The target is a TIGR03083 family protein from Micrococcales: MRRAAEAVWQAVHSERRRLAADLSDLRDEQWRFPSLCRGWDVHDVLAHLVDTARTGRFAFVRDLLAARMDFDRANENGIAREKRQDPQDTINAFGEAANLTRTPPANLTTRLVEAIVHGEDIRRPLDIAGSYPEPAVVQALT

The starting nanobody, numbered sequentially along the chain: QVQLQESGGGLVQAGGSLRLSCAASGSLADYYLMGWYRQAPGKQREFVAISSDTRIAYAGSVKGRFTISRDNAKNTVYLQMNSLEPEDTAVYYCNVKDYYGSYWGQGTQVTVSA

A model of the two together, with the target as the first chain:
Amino acid sequence: MRRAAEAVWQAVHSERRRLAADLSDLRDEQWRFPSLCRGWDVHDVLAHLVDTARTGRFAFVRDLLAARMDFDRANENGIAREKRQDPQDTINAFGEAANLTRTPPANLTTRLVEAIVHGEDIRRPLDIAGSYPEPAVVQALT
Amino acid sequence: QVQLQESGGGLVQAGGSLRLSCAASGSLADYYLMGWYRQAPGKQREFVAISSDTRIAYAGSVKGRFTISRDNAKNTVYLQMNSLEPEDTAVYYCNVKDYYGSYWGQGTQVTVSA
């Protein structure tokens, strides 16, 4: 359990850093590209990743209660909190949060699934290739 | 294999209009993203307009002049280009994306004379 948790977080942290690097040179209009997350642009998905990286168990329950148990509203509230006017500042916030080990009351592998899936939700519309170690992909799918 | 056929390109004077069409094999409902890109001689290909079912984005240089749309019954994506400028001269490519890949047409030439 402890070694498995360390491996998950190592993969999550590596993926967060890789995504931040992939997005460092985007033009302003590319931040408005539709993502694979219906209703969200590329910038919204990154802001969501900042929010979830910063959200521990207490904050998760608090935010969900504030959203009246509506997960979509909780996500939109989190995006609103973390989306900076300048996308570069959102990248900087993501980099600052990249090494955090905060998680909702859920299986730790969900952190890796989130990092990979939302990473692809951003990269694929932008024609940026994702390159994932095979063990990380296998963990995300189990 | 996904096949895309662009049409509607040609020569037009500055200030004029063109409408590009991209007929897709299969159903447009199978793609989460579709759009138009262009490549001028000696330049990198750049995005022009992109559309999902909920969002549209335009390159800053064409915003307000170009409009992307689709007709799902005809499996066709359109680009209405108004107030054309010589700088819009390029080969225009249709692109669609599904969860397996990104697919490109062969392109149609648009030339805008001063």

All structures and binding outcomes here are computed predictions, not laboratory measurements.

We begin with L33E and D53S, and predicted binding is far weaker. In the starting binder, L33 in CDR1 rests against the target's P34 and P125, while D53 in CDR2 forms a salt bridge with target R38. The variant has no reliable pose, plausibly because it puts a charge against two prolines and removes an ion pair. The start remains our working design.

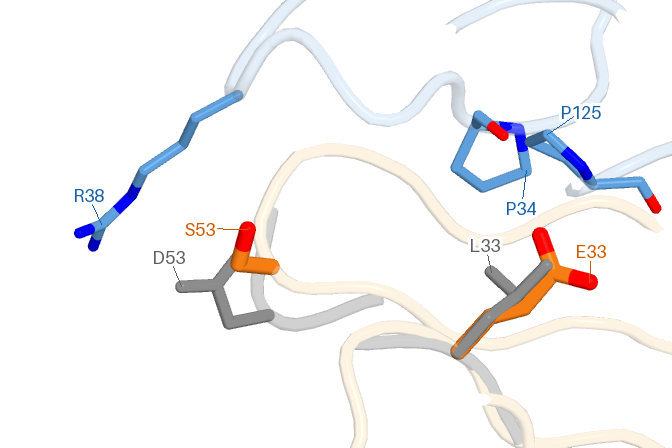
L33E and D53S overlaid on the earlier pose near target P34, R38 and P125, with old side chains gray, new ones orange and target residues blue. In every panel, a dashed line is a polar contact in that particular model; a bond that most other predictions lack is treated as absent in the text.

Next come Y32I in CDR1 and G101N in CDR3, which together are computed to be favorable. Isoleucine keeps tyrosine's contact with target L36, which binder L33 now reaches too. Position 101 goes from grazing target R124 to a backbone hydrogen bond with it, though binder K97 leaves target P125. We cannot separate the edits, and both enter the working design.

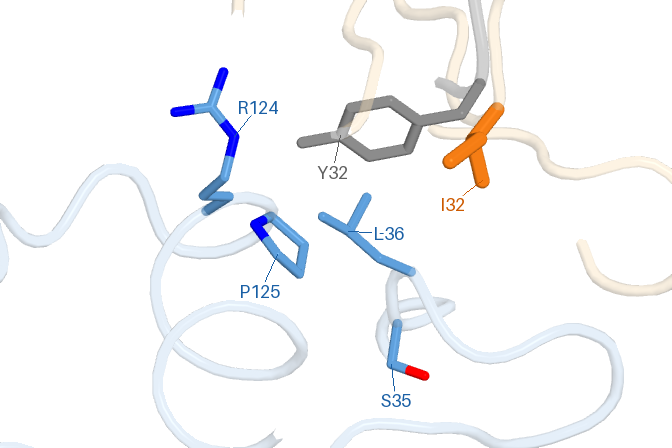
Y32I with target S35, L36, R124 and P125.

With I32M and T54D, predicted binding is essentially unchanged. Methionine offers target L36 another nonpolar surface. In CDR2, aspartate keeps threonine's hydrogen bond to the backbone of target G39 but gives up the packing against R38. We keep neither edit.

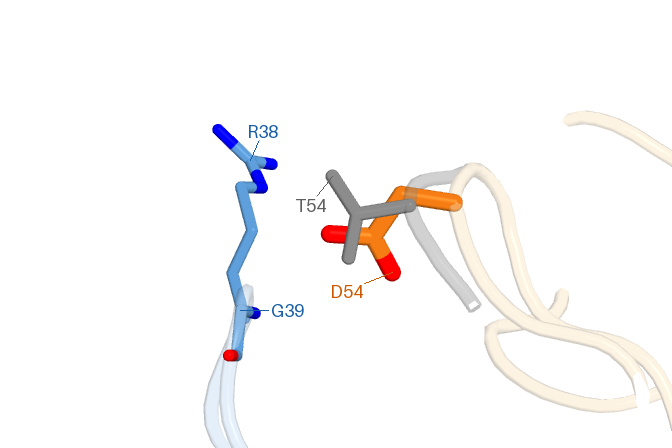
T54D beside target R38 and G39.

K97R and S102N, both in CDR3, are expected to hurt. K97 lay against target R124 and paired with D127. Arginine preserves the charge, yet the pose shifts, leaving it only brushing target M69 and F71. Position 102 loses its faint touch on R124, and binder I32, L33 and F47 lose contacts too. The working design stands.

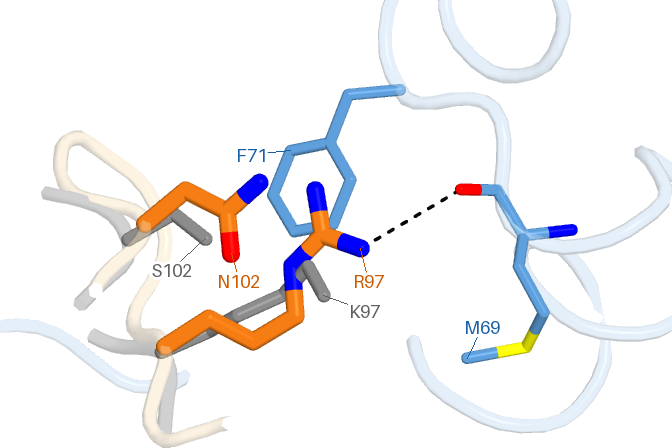
K97R and S102N near target M69 and F71, with the old binder overlaid on the new pose.

The calculation favors the next variant, R55K with N101G. In CDR2, lysine keeps arginine's packing on target P34, G39, W40 and D41, but loses the salt bridges to D41 and D44 and the hydrogen bond to G39. Glycine retains the backbone bond to target R124, and binder K97 regains target P125. These contacts do not readily explain the gain. Both edits join the working design.

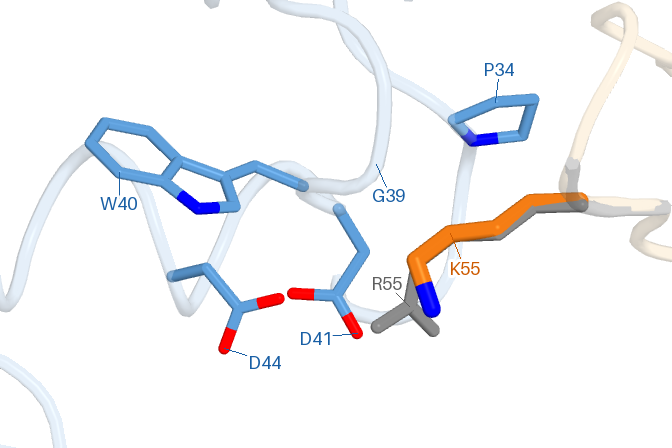
R55K among target P34, G39, W40, D41 and D44.

I32V with G101Q is computed to be unfavorable. The smaller valine still meets target L36, but glutamine only skims R124, where glycine made a backbone hydrogen bond. Binder D98 also loses its bond to R124, while Y100 gains one. This rearrangement of CDR3 may be the cost, and we leave both edits behind.

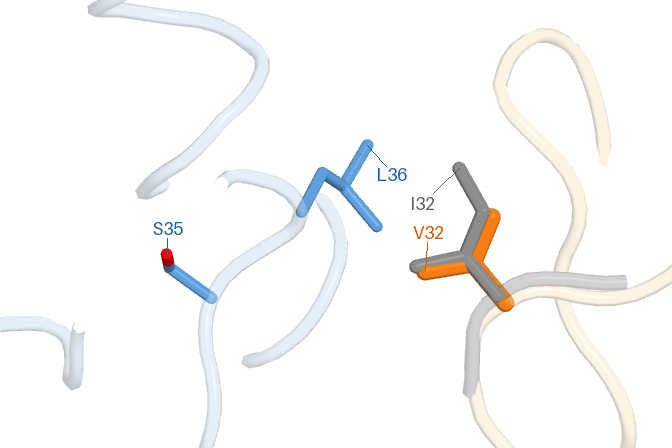
I32V beside target S35 and L36.

Now we try I32N and Y100D, and predicted binding is stronger. Asparagine gives up isoleucine's contact with target L36, but neighboring binder Y31 now lies against target L36 and C37 and hydrogen-bonds to the S35 backbone. Position 100 hardly meets target R124 either way, and binder T54 loses its bond to target G39. Recruiting Y31 may account for the gain, and the working design takes both edits.

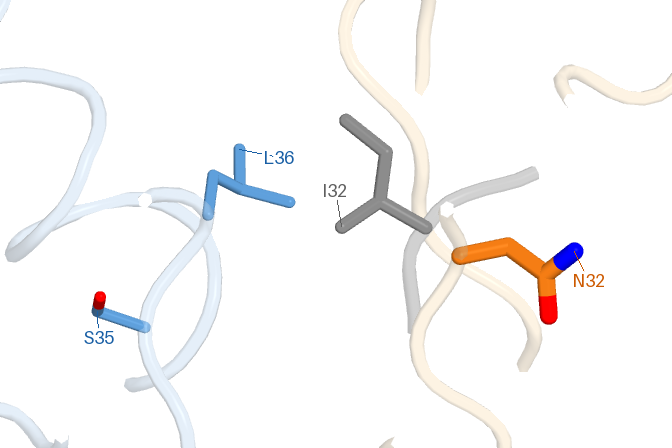
I32N near target S35 and L36.

D53V and Y99A are strongly disfavored by the calculation. Valine cannot replace the salt bridge to target R38, whereas alanine in CDR3 keeps tyrosine's backbone bond to R124. Binder I50 also leaves target F33, and K55 leaves W40 and D41, suggesting that CDR2 loosens. Neither edit is kept.

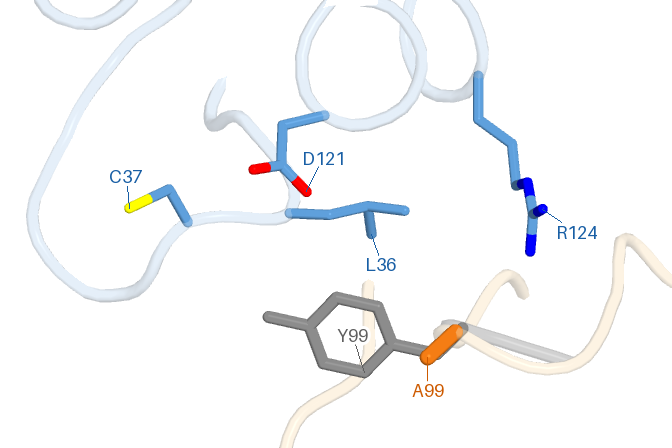
Y99A with target L36, C37, D121 and R124.

For Y31W with D53K, predicted binding is weaker. Tryptophan preserves much of tyrosine's role, dropping target C37 but adding a bond to the L36 backbone. Lysine reverses the charge facing target R38 and makes no lasting contact. Binder D30 pairs with R38 instead, apparently without making up the loss, so we discard the variant.

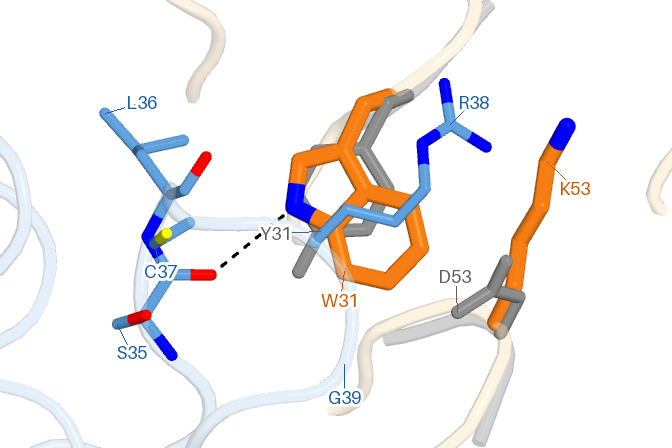
Y31W and D53K along target S35, L36, C37, R38 and G39.

Y58E and D98T are expected to hurt badly. Binder Y58 in CDR2 only grazed target E29, and D98 made a backbone bond to R124. With no dependable pose we can only speculate: glutamate may repel E29, or the branched threonine may distort CDR3. The working design stays.

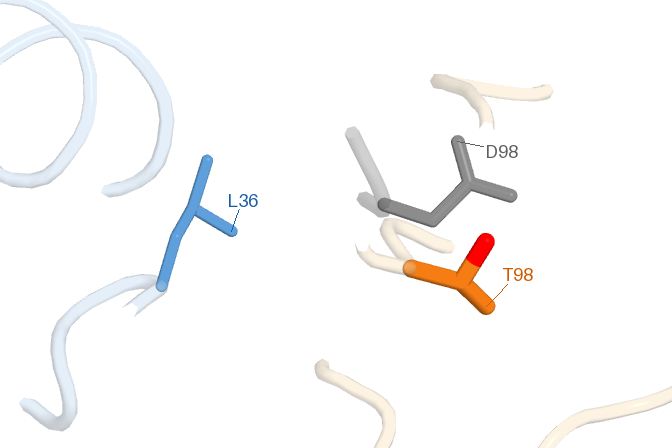
D98T near target L36.

Y58F with S102D makes no appreciable difference to predicted binding. Phenylalanine, like tyrosine, scarcely reaches target E29. Aspartate places a like charge near target D127, which serine only brushed. New links from binder D30 to target R38 and from G101 to R124 may offset that. We do not adopt the pair.

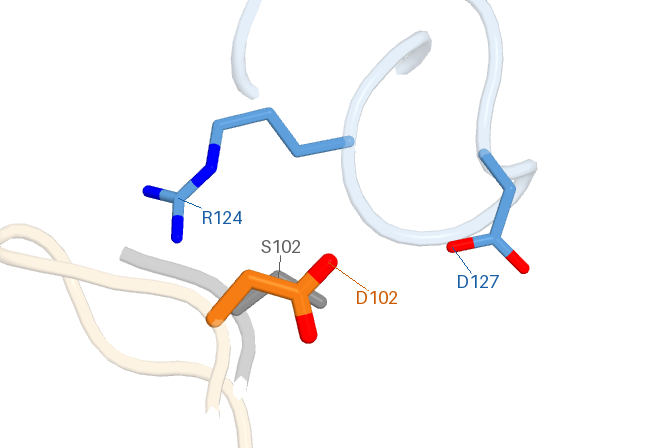
S102D beside target R124 and D127.

L33Y and K97H are computed to be highly unfavorable. Binder L33 was nestled among target P34, S35, L36 and P125, while K97 touched R124 and P125 and paired with D127. No trustworthy pose emerges. Tyrosine may be too bulky, and the shorter, mostly neutral histidine is a poor partner for aspartate. Both are dropped.

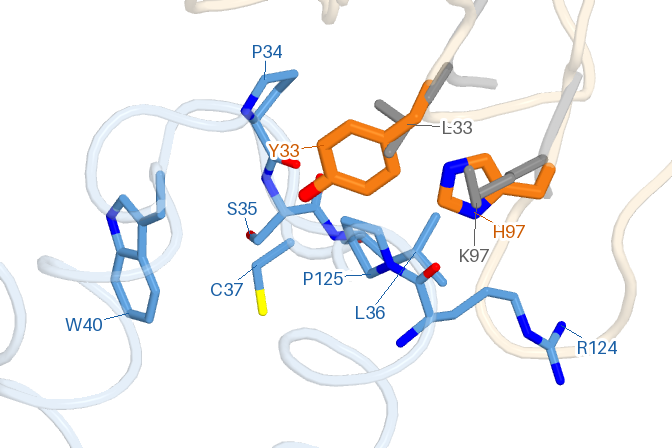
L33Y and K97H overlaid on the earlier pose near target P34, S35, L36, C37, W40, R124 and P125.

The calculation disfavors Y31D with D98E. Tyrosine spanned target S35 to R38, while aspartate just brushes L36, so lost ring packing is a likely cost. Glutamate keeps the backbone bond to target R124. Binder Y99 gains target D121 and T54 regains G39, but framework Y37 loses its hydrogen bond to target D127 and K55 leaves D41. We keep the working design.

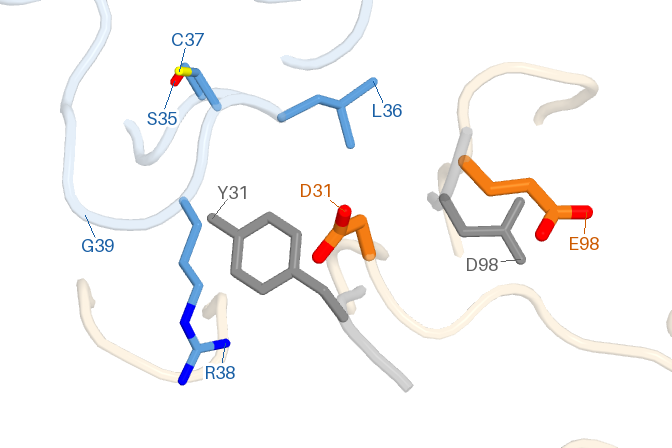
Y31D and D98E with target S35, L36, C37, R38 and G39.

With Y31H and K55N, predicted binding is much weaker. Binder Y31 and K55 together covered much of the target loop from P34 to D41, and the variant finds no convincing pose. Perhaps the smaller replacements cannot cover that surface. Neither is carried forward.

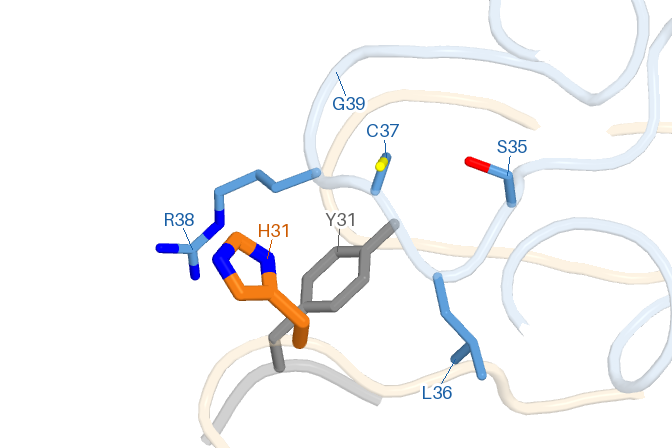
Y31H overlaid on the earlier pose beside target S35, L36, C37, R38 and G39.

L33F plus D98M is expected to hurt considerably. Phenylalanine touches the same target residues as leucine, but methionine loses the backbone bond to R124 and only grazes it and L36. Binder Y37 loses target D127, although D30 gains R38. Crowding at 33 or a disturbed CDR3 could be responsible, and we reject the pair.

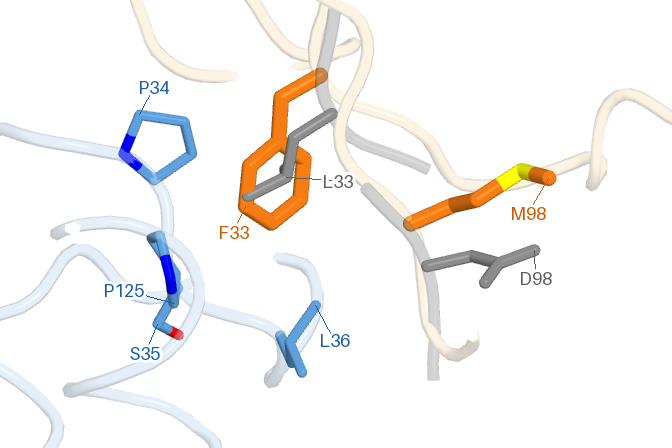
L33F and D98M near target P34, S35, L36 and P125.

L33N and K55T are heavily disfavored by the calculation. Asparagine hydrogen-bonds to the backbone of target P34 but gives up leucine's packing on S35, L36 and P125. Threonine keeps only P34 of lysine's partners. Binder D30 gains target R38, while Y37 loses D127 and A57 loses F33. The shrunken contact surface probably explains the result, and the working design holds.

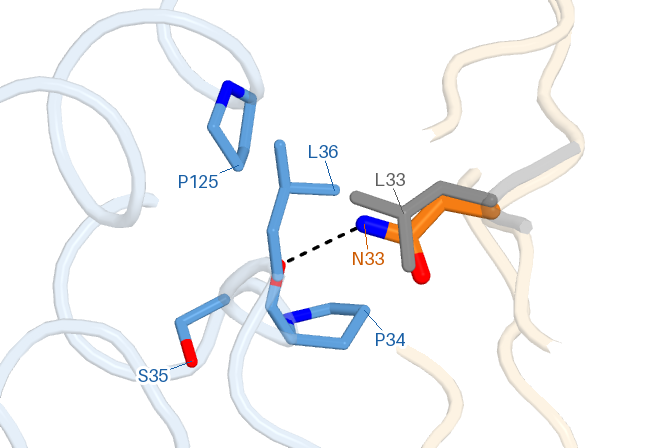
L33N with target P34, S35, L36 and P125.

For D53P with Y58H, predicted binding is far weaker. Position 58 had little contact with target E29 to lose, whereas proline removes the charge that paired with R38 and may constrain CDR2. Without a reliable pose, this remains inference. Neither edit is retained.

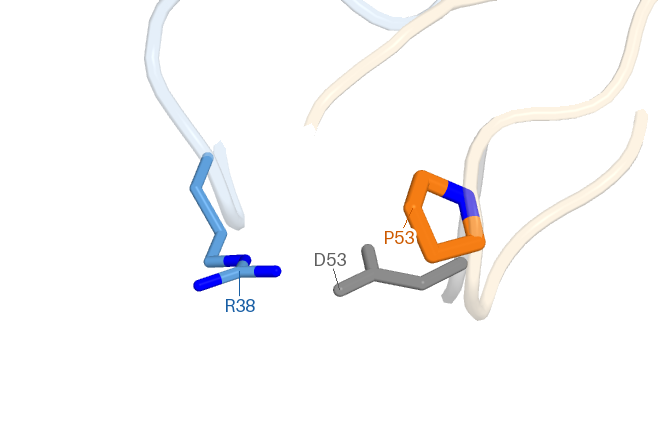
D53P overlaid on the earlier pose near target R38.

The best design overall carries Y32N, R55K and Y100D, with glycine restored at 101. Its modelled interface is confident, and its predicted binding is far stronger than the start's: QVQLQESGGGLVQAGGSLRLSCAASGSLADYNLMGWYRQAPGKQREFVAISSDTKIAYAGSVKGRFTISRDNAKNTVYLQMNSLEPEDTAVYYCNVKDYDGSYWGQGTQVTVSA

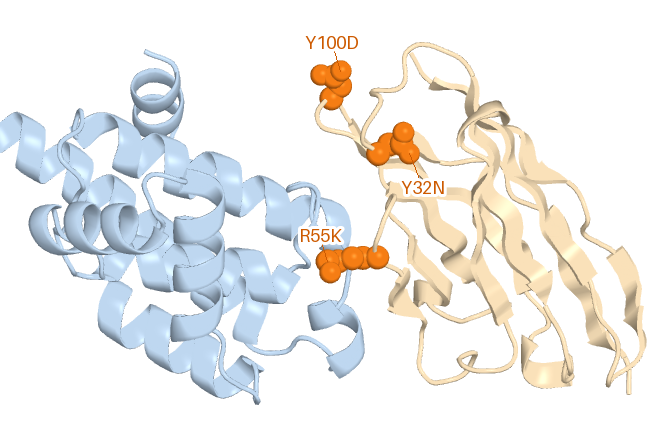
The whole final complex, with the target pale blue, the binder pale orange and side chains that differ from the start as orange spheres.

So what does this target want? Because the edits came in pairs, individual preferences are inferences. The predictions favor a binder that covers the target's F33 to D41 loop while also holding R124, P125 and D127. On the loop side, they favor tyrosine at binder position 31, a medium-sized hydrophobic leucine at 33, aspartate at 53 facing target R38, and a long lysine at 55. Binder F47, I50, S52 and A57, never varied, add packing around target F33 and P34.

On the other side, they favor lysine at binder position 97, joining Y37 in holding target D127, and a CDR3 whose backbone at D98 and Y99 bonds to target R124. Position 32 need not touch the target at all. What the predictions advise avoiding is a polar or aromatic residue at 33, loss of the acid at 53, shorter side chains at 31 or 55, and even conservative swaps at 97 or 98.